Fitting an antibody to a cupredoxin-like domain

Acidic loops lie beside strands bearing arginines at this site on a bacterial EfeO-type cupredoxin-like domain-containing protein. A binder has to settle against both kinds of charge, along with the nonpolar patches and exposed backbone between them. The binder here is an antibody Fv, with each chain numbered sequentially. Every structure and binding outcome below is a computer prediction, with no measurement behind it.

The target: MRTVRLLCGLLAAAGLAGTAADADARGYLGARAEELPPLRIGIGEDGYGMEPKEYRLETGRGYVLTVRSTGLVECELVMREFLDNVWIRQLQAGEVEFRVPTVSAIGLDDEGEFSLTFVPIRPGRYEWACEGLEHQGLVGTFVVE

The starting heavy and light chains: VH: QVQLQESGPGLVAPSQSLSITCTVSGFSLTRYGVNWVRQPPGKGLEWLGMIRMSGSTYYNSALKSRLSISKDNSKSQVFLKMNSLHTDDTARYYCARDDDFNADYWGQGTTLTVSS VL: DIVLTQSPASLSASVGETVTITCRASGNVGWFLAWYQQKQGKSPQLLVYYVNKLADGVPSRFSGSGSGTQYSLKINSLQPDDFGSYYCQHNKNHPWTFGGGTKLEIK

Computed backbone of the complex, before any changes:
């Protein structure tokens, strides 16, 4: 009777440890975030270049977007509707990480960069832009499917 | 036409200082940064540092106490200065234009020999 | 500082062969990796930037790939002009660093 209880307890603990390890691979949307090609702002001879102009994303997948500015143009980056339809895991600039529900705008006044780790939730087409510079071509599209 | 040309002293004694000038043409130093890179004989490339279009400077961590990079936008010149030279500083020294964080055009390089 | 380790340090190959050179980063450099080519006695030249974008004038037989900390440069159908040294470089954050290089020699 005592020996059987000890053996059952040891087997149960071993089984639970194995199950817990497998559970980490399921359902954690940020575990395998894909690093997207960086959004480069302020490129080209006059600094009004930007690449890419489009990202194609899937709902439920984790992504990392890095935005890098040369500083040749000042950009108030806005992507409000897009950010309303994603889960933001974090925003990071240098060594500082932000845990925020959304971001209204990000000012890129000089050379610099930030990264956004996120999961898109709702399909749609959403624009980003350097506010006020759309006619210069500083605008692009997230295509979420 | 984008060009960069390095000019320096060629031969310098140990403990002395190095000054190398990078003269650029075909682009403005207010639009592009400049990298400095060296290559010891028979060895690989070593990034020394850079100056951004804004004038901000960044340096190799191991060398930063001995390095200074500056520029004169109106003269289209970038300057590399290195103090307290050792024989290990013998190398070919390059300047290279920075565009969108990549070195897209390089000078021919100038050789520095540190020998007594 | 991020350290880039290239392998192999040297490689012999014949014209017409396909070779792959690897670059391992000590930390995540993401898309911020470039490749430079240096022919004997010449200055380095930008070959690939942002992992897989070819610099102007670089033939399509060159290709870059990788992510995170593991990167490769592939050269299809080697030409006589391809022999020389190859360096990876990261520009994720300062200081920028080069890999130790790979010397590609004719067999």
């Amino acid at each position: 009777m005592r020996t059987v209880r000890l053996l059952c307890g040891l087997l149960a603990a071993a089984g639970l440890a194995g199950t817990a390890a497998d559970a980490d691979a399921r359902g954690y949307l940020g575990a395998r975030a894909e690093e997207l090609p960086p959004l480069r702002i302020g490129i080209g001879e006059d600094g009004y270049g930007m690449e890419p102009k489009e990202y194609r994303l899937e709902t439920g997948r984790g992504y990392v977007l890095t935005v890098r500015s040369t500083g040749l143009v000042e950009c108030e980056l806005v992507m409000r509707e897009f950010l309303d339809n994603v889960w933001i895991r974090q925003l990071q600039a240098g060594e500082v990480e932000f845990r925020v529900p959304t971001v209204s705008a990000i000012g890129l006044d000089d050379e610099g960069e930030f990264s956004l780790t996120f999961v898109p939730i709702r399909p749609g087409r959403y624009e980003w832009a350097c506010e006020g510079l759309e006619h210069q071509g500083l605008v692009g599209t997230f295509v979420v499917e | 036409q984008v060009q960069l040309q390095e000019s320096g002293p060629g031969l310098v004694a140990p403990s002395q200082s190095l000054s190398i000038t990078c003269t650029v043409s075909g682009f403005s130093l207010t639009r592009y940064g400049v990298n400095w890179v060296r290559q010891p004989p028979g060895k690989g490339l070593e990034w020394l540092g850079m100056i951004r279009m804004s004038g901000s400077t960044y340096y190799n961590s191991a060398l930063k106490s001995r390095l200074s990079i500056s520029k004169d936008n109106s003269k289209s010149q970038v300057f590399l200065k290195m103090n307290s030279l050792h024989t290990d500083d013998t190398a070919r020294y390059y300047c290279a234009r920075d565009d969108d964080f990549n070195a897209d055009y390089w000078g021919q390089g100038t050789t520095l020999t540190v020998s007594s | 500082d991020i350290v880039l380790t290239q392998s192999p340090a040297s490689l012999s190959a014949s014209v017409g062969e396909t070779v792959t050179i690897t670059c391992r980063a000590s930390g995540n450099v993401g898309w911020f990796l470039a490749w430079y080519q240096q022919k004997q006695g010449k200055s380095p030249q930008l070959l690939v930037y942002y992992v897989n974008k070819l610099a102007d004038g670089v033939p399509s037989r060159f290709s870059g790939s990788g992510s995170g900390t593991q990167y490769s440069l592939k050269i299809n159908s080697l030409q006589p002009d391809d022999f020389g040294s190859y360096y990876c470089q990261h520009n994720k954050n300062h200081p920028w660093t080069f890999g130790g290089g790979t010397k590609l020699e004719i067999k």

The first trial is light K92S, in CDR-L3, and predicted binding is weaker. Lys92 only grazes the target's Arg68 and Glu113, and serine keeps just the brush with Arg68. Losing a positive charge near Glu113 may be the cost, though such faint contacts make that uncertain.

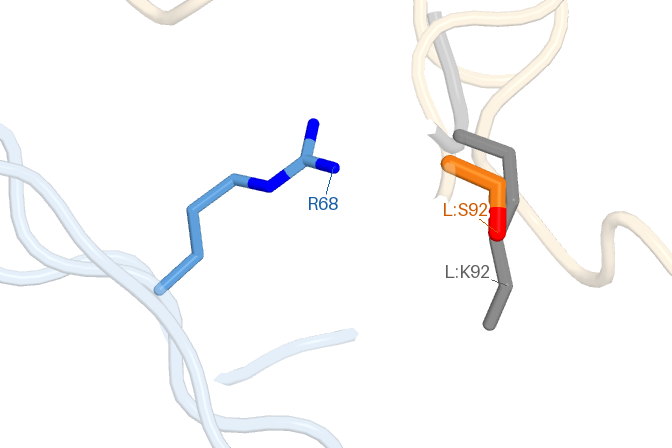
Light K92S near target Arg68, with the old side chain gray, the new one orange and target residues blue. These views use one predicted model apiece and draw its polar contacts as dashes; some don't hold up in repeat predictions, and the text doesn't count them.

Light W31L, in CDR-L1, makes predicted binding much weaker. Trp31 lies along the target loop of Glu35, Leu36, Pro37 and Pro38, hydrogen bonding to the backbone of the first two. The leucine variant has no reliable modelled placement, so its contacts are unknown. Leucine is hydrophobic, but offers neither a broad flat face nor a side-chain hydrogen bond donor.

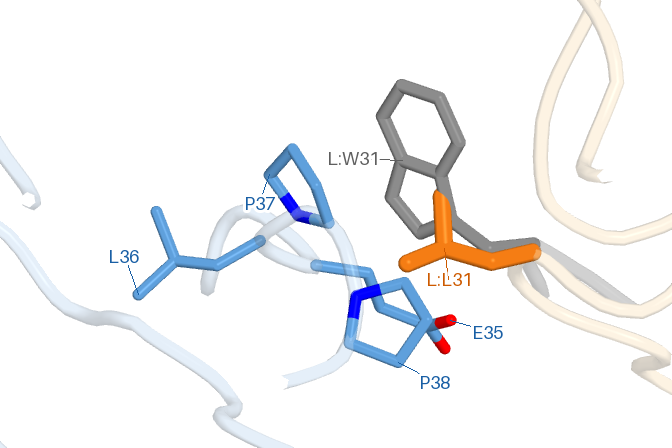
Light W31L laid onto the earlier design's pose, beside target residues Glu35 to Pro38.

With light W31N, predicted binding is again much weaker, and the complex cannot be modelled with confidence. Asparagine can donate hydrogen bonds, but is too small to cover the loop as tryptophan does. A donor alone is apparently not enough.

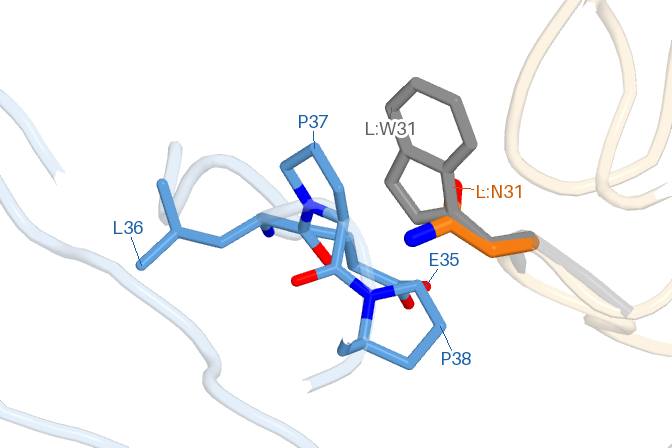
Light W31N overlaid on the earlier pose, with target Glu35, Leu36, Pro37 and Pro38.

Heavy R52D, in CDR-H2, gives far weaker predicted binding. Arg52 rests against the target's Glu111 and forms a salt bridge with it. No dependable pose emerges for aspartate, but putting a short acid opposite another acid would be expected to turn attraction into repulsion.

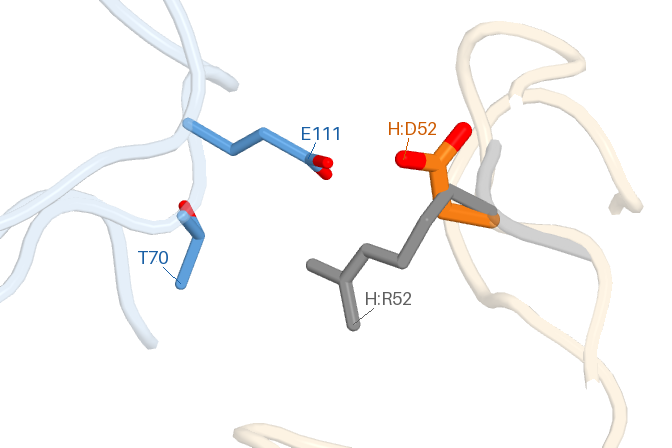
Heavy R52D superimposed on the earlier pose, near target Thr70 and Glu111.

The next trial, heavy D100W in CDR-H3, leaves predicted binding much weaker. Asp100 makes a salt bridge to the target's Arg40 and touches Ile43. The variant's placement is too uncertain to read. Tryptophan removes the charge and adds considerable bulk, and this trial cannot separate the two effects.

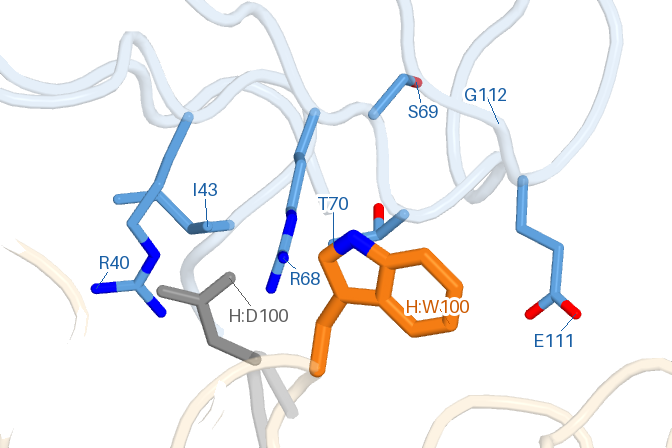
Heavy D100W among target residues including Arg40, Ile43 and Thr70.

For light W31Y, predicted binding is about the same, and the starting design remains the running best. Tyrosine covers the same target stretch, Glu35 to Pro38, but loses tryptophan's hydrogen bonds to the backbone. The bond from light Asn28 to the target's Glu35 also disappears. Taken with leucine and asparagine, this suggests that the aromatic face matters more than those bonds, which fits the general liking of aromatic rings for proline.

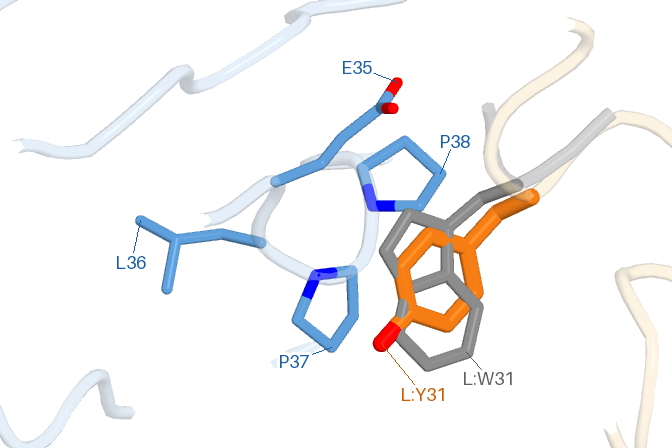
Light W31Y alongside the target loop from Glu35 to Pro38.

Predicted binding is weaker with light G30E, one position earlier in CDR-L1. Gly30 makes only glancing contact with the target's Glu35, and glutamate puts a like charge beside it. Elsewhere, heavy Arg52 and Phe101 gain contacts with target Thr70, and light Asn91 adds a hydrogen bond to Arg68, while heavy Arg31 loses its bond to the Gly44 backbone. The new repulsion plausibly outweighs the gains.

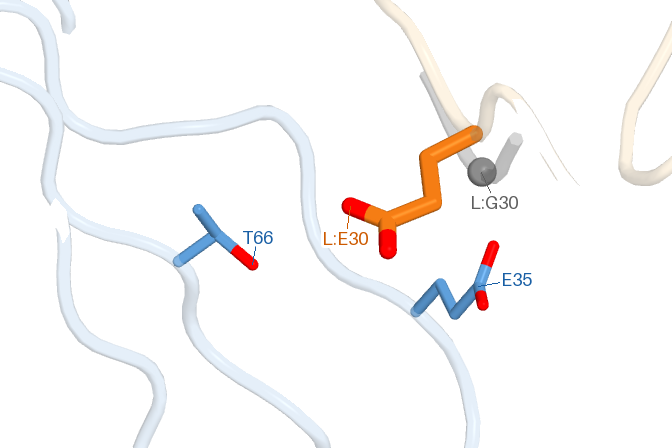
Light G30E with target Glu35 and Thr66.

Light F32N, also in CDR-L1, brings much weaker predicted binding. Phe32 nestles against the target's Pro38, Thr66 and Arg68, where a ring can meet both proline and the long arginine side chain. The asparagine variant yields no trustworthy pose. A small polar amide probably cannot fill that space.

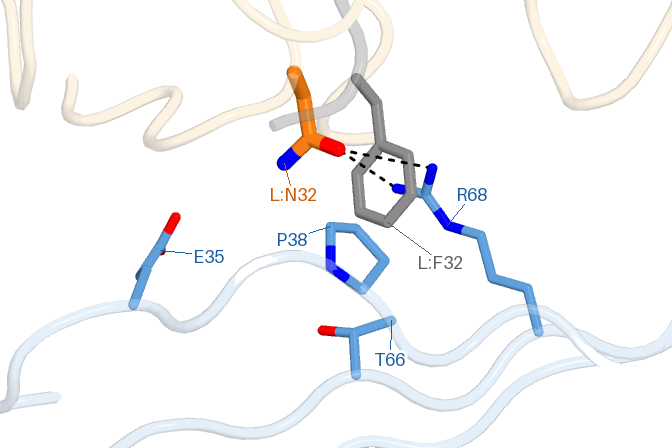
Light F32N near target Glu35, Pro38, Thr66 and Arg68.

Back in CDR-H3, heavy F101V makes predicted binding far weaker. Phe101 leans on the target's Arg68, whereas valine only skims Arg68 and Arg40. Heavy Asp99 gains a backbone hydrogen bond to Arg40 and heavy Asp100 meets Thr70, but heavy Arg31 lets go of Gly44. Even with light Lys53 no longer close to the like-charged Arg40, these shifts do not seem to replace a ring against Arg68.

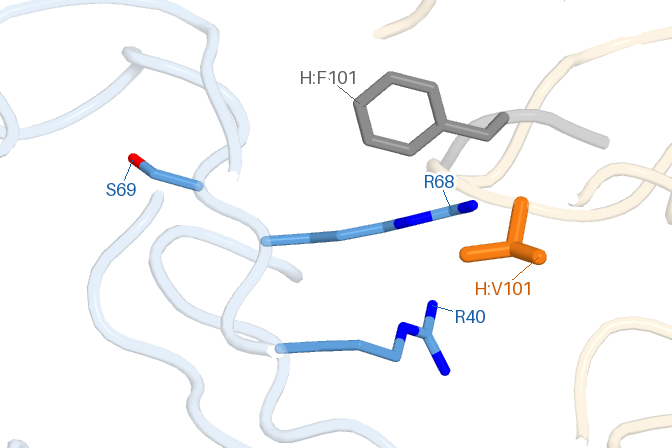
Heavy F101V beside target Arg40, Arg68 and Ser69.

Heavy M53R, in CDR-H2, gives stronger predicted binding. Met53 simply rests on the target's Leu72. Arginine keeps that contact, adds one with Gly71, hydrogen bonds to the backbone of Thr70 and Gly71, and forms a salt bridge with Asp110. Its long stem seems to do methionine's job while the charged tip finds polar partners. The swap is kept in the running best.

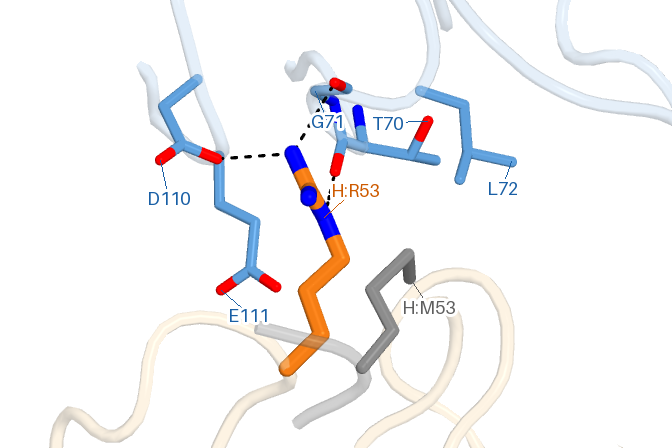
Heavy M53R with target Thr70, Gly71, Leu72, Asp110 and Glu111.

On that new background, heavy D100Q leaves predicted binding much weaker. Glutamine touches the target's Ile43 and Thr70 but has no charge to sustain the salt bridge with Arg40. Light Lys53 again ends up clear of Arg40, without rescuing the result. Since glutamine is far smaller than tryptophan, lost charge looks like the common problem.

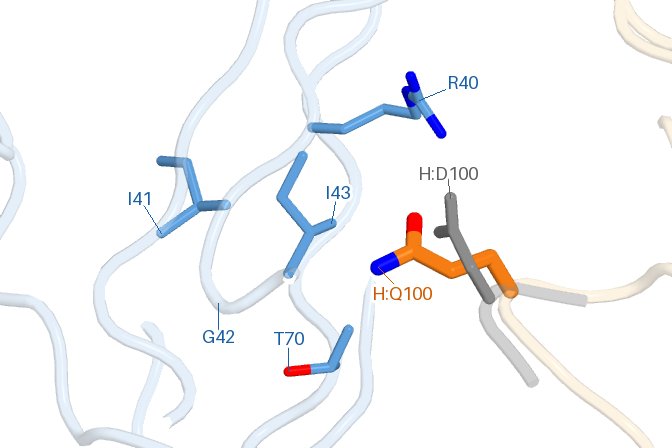
Heavy D100Q near target Arg40, Ile43 and Thr70.

Light N91S, in CDR-L3, is predicted to bind more weakly. Both asparagine and serine hydrogen bond to the target's Arg68 through their own backbone, so the direct contact does not explain the result. Heavy Asp98 comes close to the target's Glu111, a like-charge pairing that might contribute.

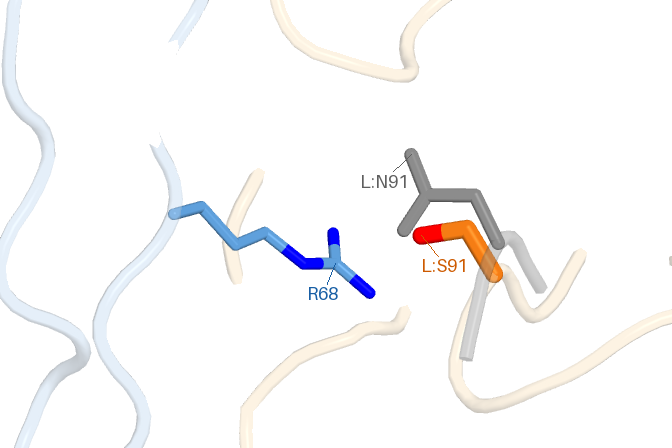
Light N91S next to target Arg68.

Predicted binding is stronger with heavy F101W. Tryptophan retains phenylalanine's contact with the target's Arg68 and extends to Ser69 and Gly112. Valine, phenylalanine and tryptophan now form a consistent series, suggesting that this spot rewards a broader aromatic surface. Trp101 joins Arg53 in the running best.

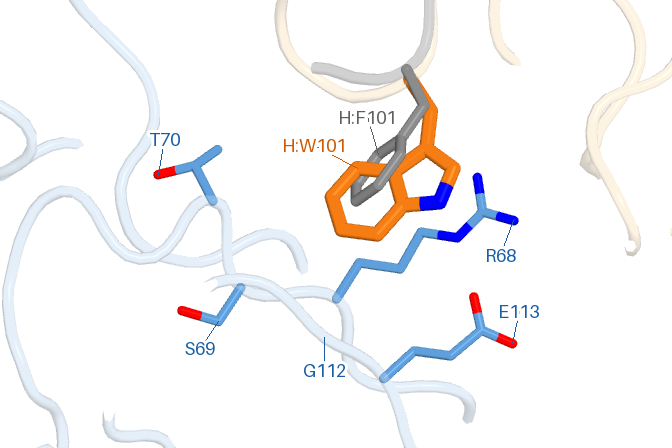
Heavy F101W among target residues including Arg68, Ser69 and Gly112.

The trial of heavy D99Y, in CDR-H3, also yields stronger predicted binding. Asp99 has no lasting contact with the target, while tyrosine reaches the backbone of target Gly44 with a hydrogen bond. Heavy Tyr32 also settles against target Leu72, and heavy Arg53 against Glu111. The gain may come from the added reach, the tighter fit nearby or the removal of an acid facing a largely acidic site. Tyr99 is carried forward as well.

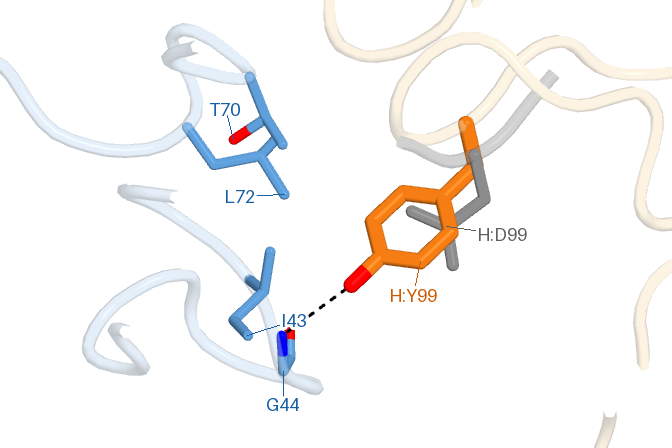
Heavy D99Y with target Ile43, Gly44, Thr70 and Leu72.

Heavy R53H makes predicted binding weaker. In the running best, Arg53 lies against the target's Gly71 and Glu111, bonds to the Gly71 backbone and forms a salt bridge with Asp110. Histidine touches Asp110 and Glu111 and hydrogen bonds to Asp110, but loses the salt bridge and the hold on Gly71. A new bond from heavy Arg31 to the target's Leu72 backbone does not make up for it. Shorter and mostly neutral, histidine appears to be only a partial substitute.

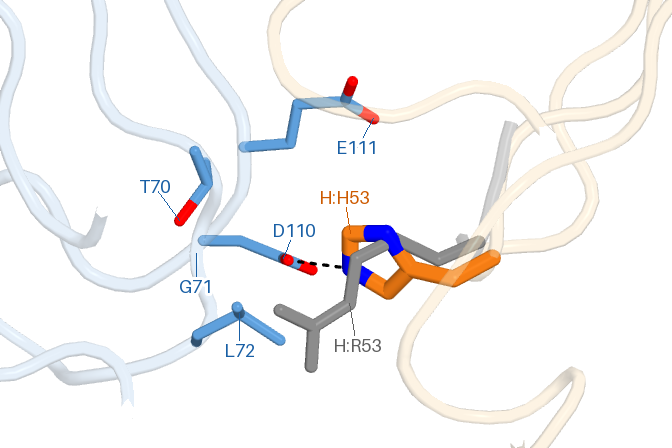
Heavy R53H beside target Gly71, Asp110 and Glu111.

With heavy D100H, predicted binding is far weaker. Like glutamine, histidine contacts the target's Ile43 and Thr70 and gives up the Arg40 salt bridge. Other contacts fall away too: heavy Tyr32 with Leu72, heavy Arg53 with Glu111, and light Tyr50 with Arg68. All three replacements lack aspartate's negative charge, which points to that ion pair as an anchor for the interface.

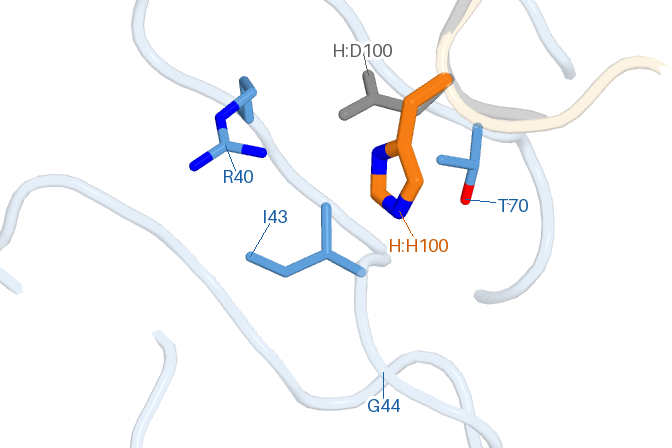
Heavy D100H near target Arg40, Ile43, Gly44 and Thr70.

The best design overall carries heavy M53R/D99Y/F101W and an unchanged light chain. Its predicted binding is much stronger than that of the starting design, and its interface is modelled with confidence.

Its sequences: VH: QVQLQESGPGLVAPSQSLSITCTVSGFSLTRYGVNWVRQPPGKGLEWLGMIRRSGSTYYNSALKSRLSISKDNSKSQVFLKMNSLHTDDTARYYCARDYDWNADYWGQGTTLTVSS VL: DIVLTQSPASLSASVGETVTITCRASGNVGWFLAWYQQKQGKSPQLLVYYVNKLADGVPSRFSGSGSGTQYSLKINSLQPDDFGSYYCQHNKNHPWTFGGGTKLEIK

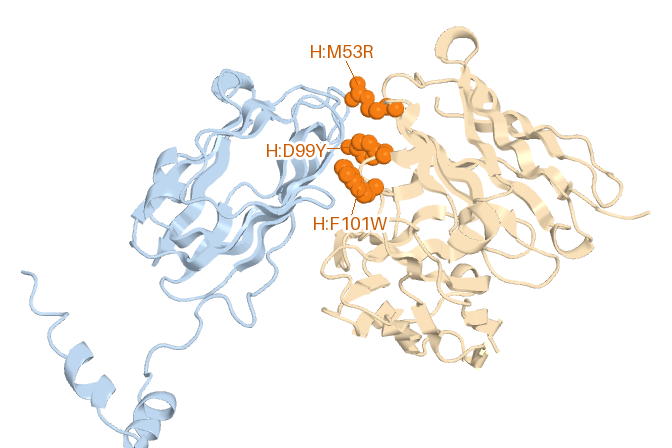
The whole final complex, with the target pale blue, the binder pale orange and the side chains changed from the start as orange spheres.

The predictions favor a binder that answers this target's charges one patch at a time. Aspartate at heavy 100 pairs with the target's Arg40, while arginines at heavy 52 and 53 pair with Glu111 and Asp110. Aromatic rings supply much of the rest: tryptophan or tyrosine at light 31 along the proline-rich loop, phenylalanine at light 32 against Pro38, Thr66 and Arg68, and tryptophan at heavy 101 over Arg68, Ser69 and Gly112. Tyrosine at heavy 99 adds a link to the Gly44 backbone. Light Asn91 and Lys92 are both preferred to serine, for less clear reasons.

The changes to avoid, by the same predictions, are trading those rings for small or aliphatic side chains, taking the negative charge away from heavy 100, and placing acids opposite the target's Glu35 or Glu111. Extra contact with the target's Ile43 or Thr70 is not expected to repay a lost salt bridge to Arg40.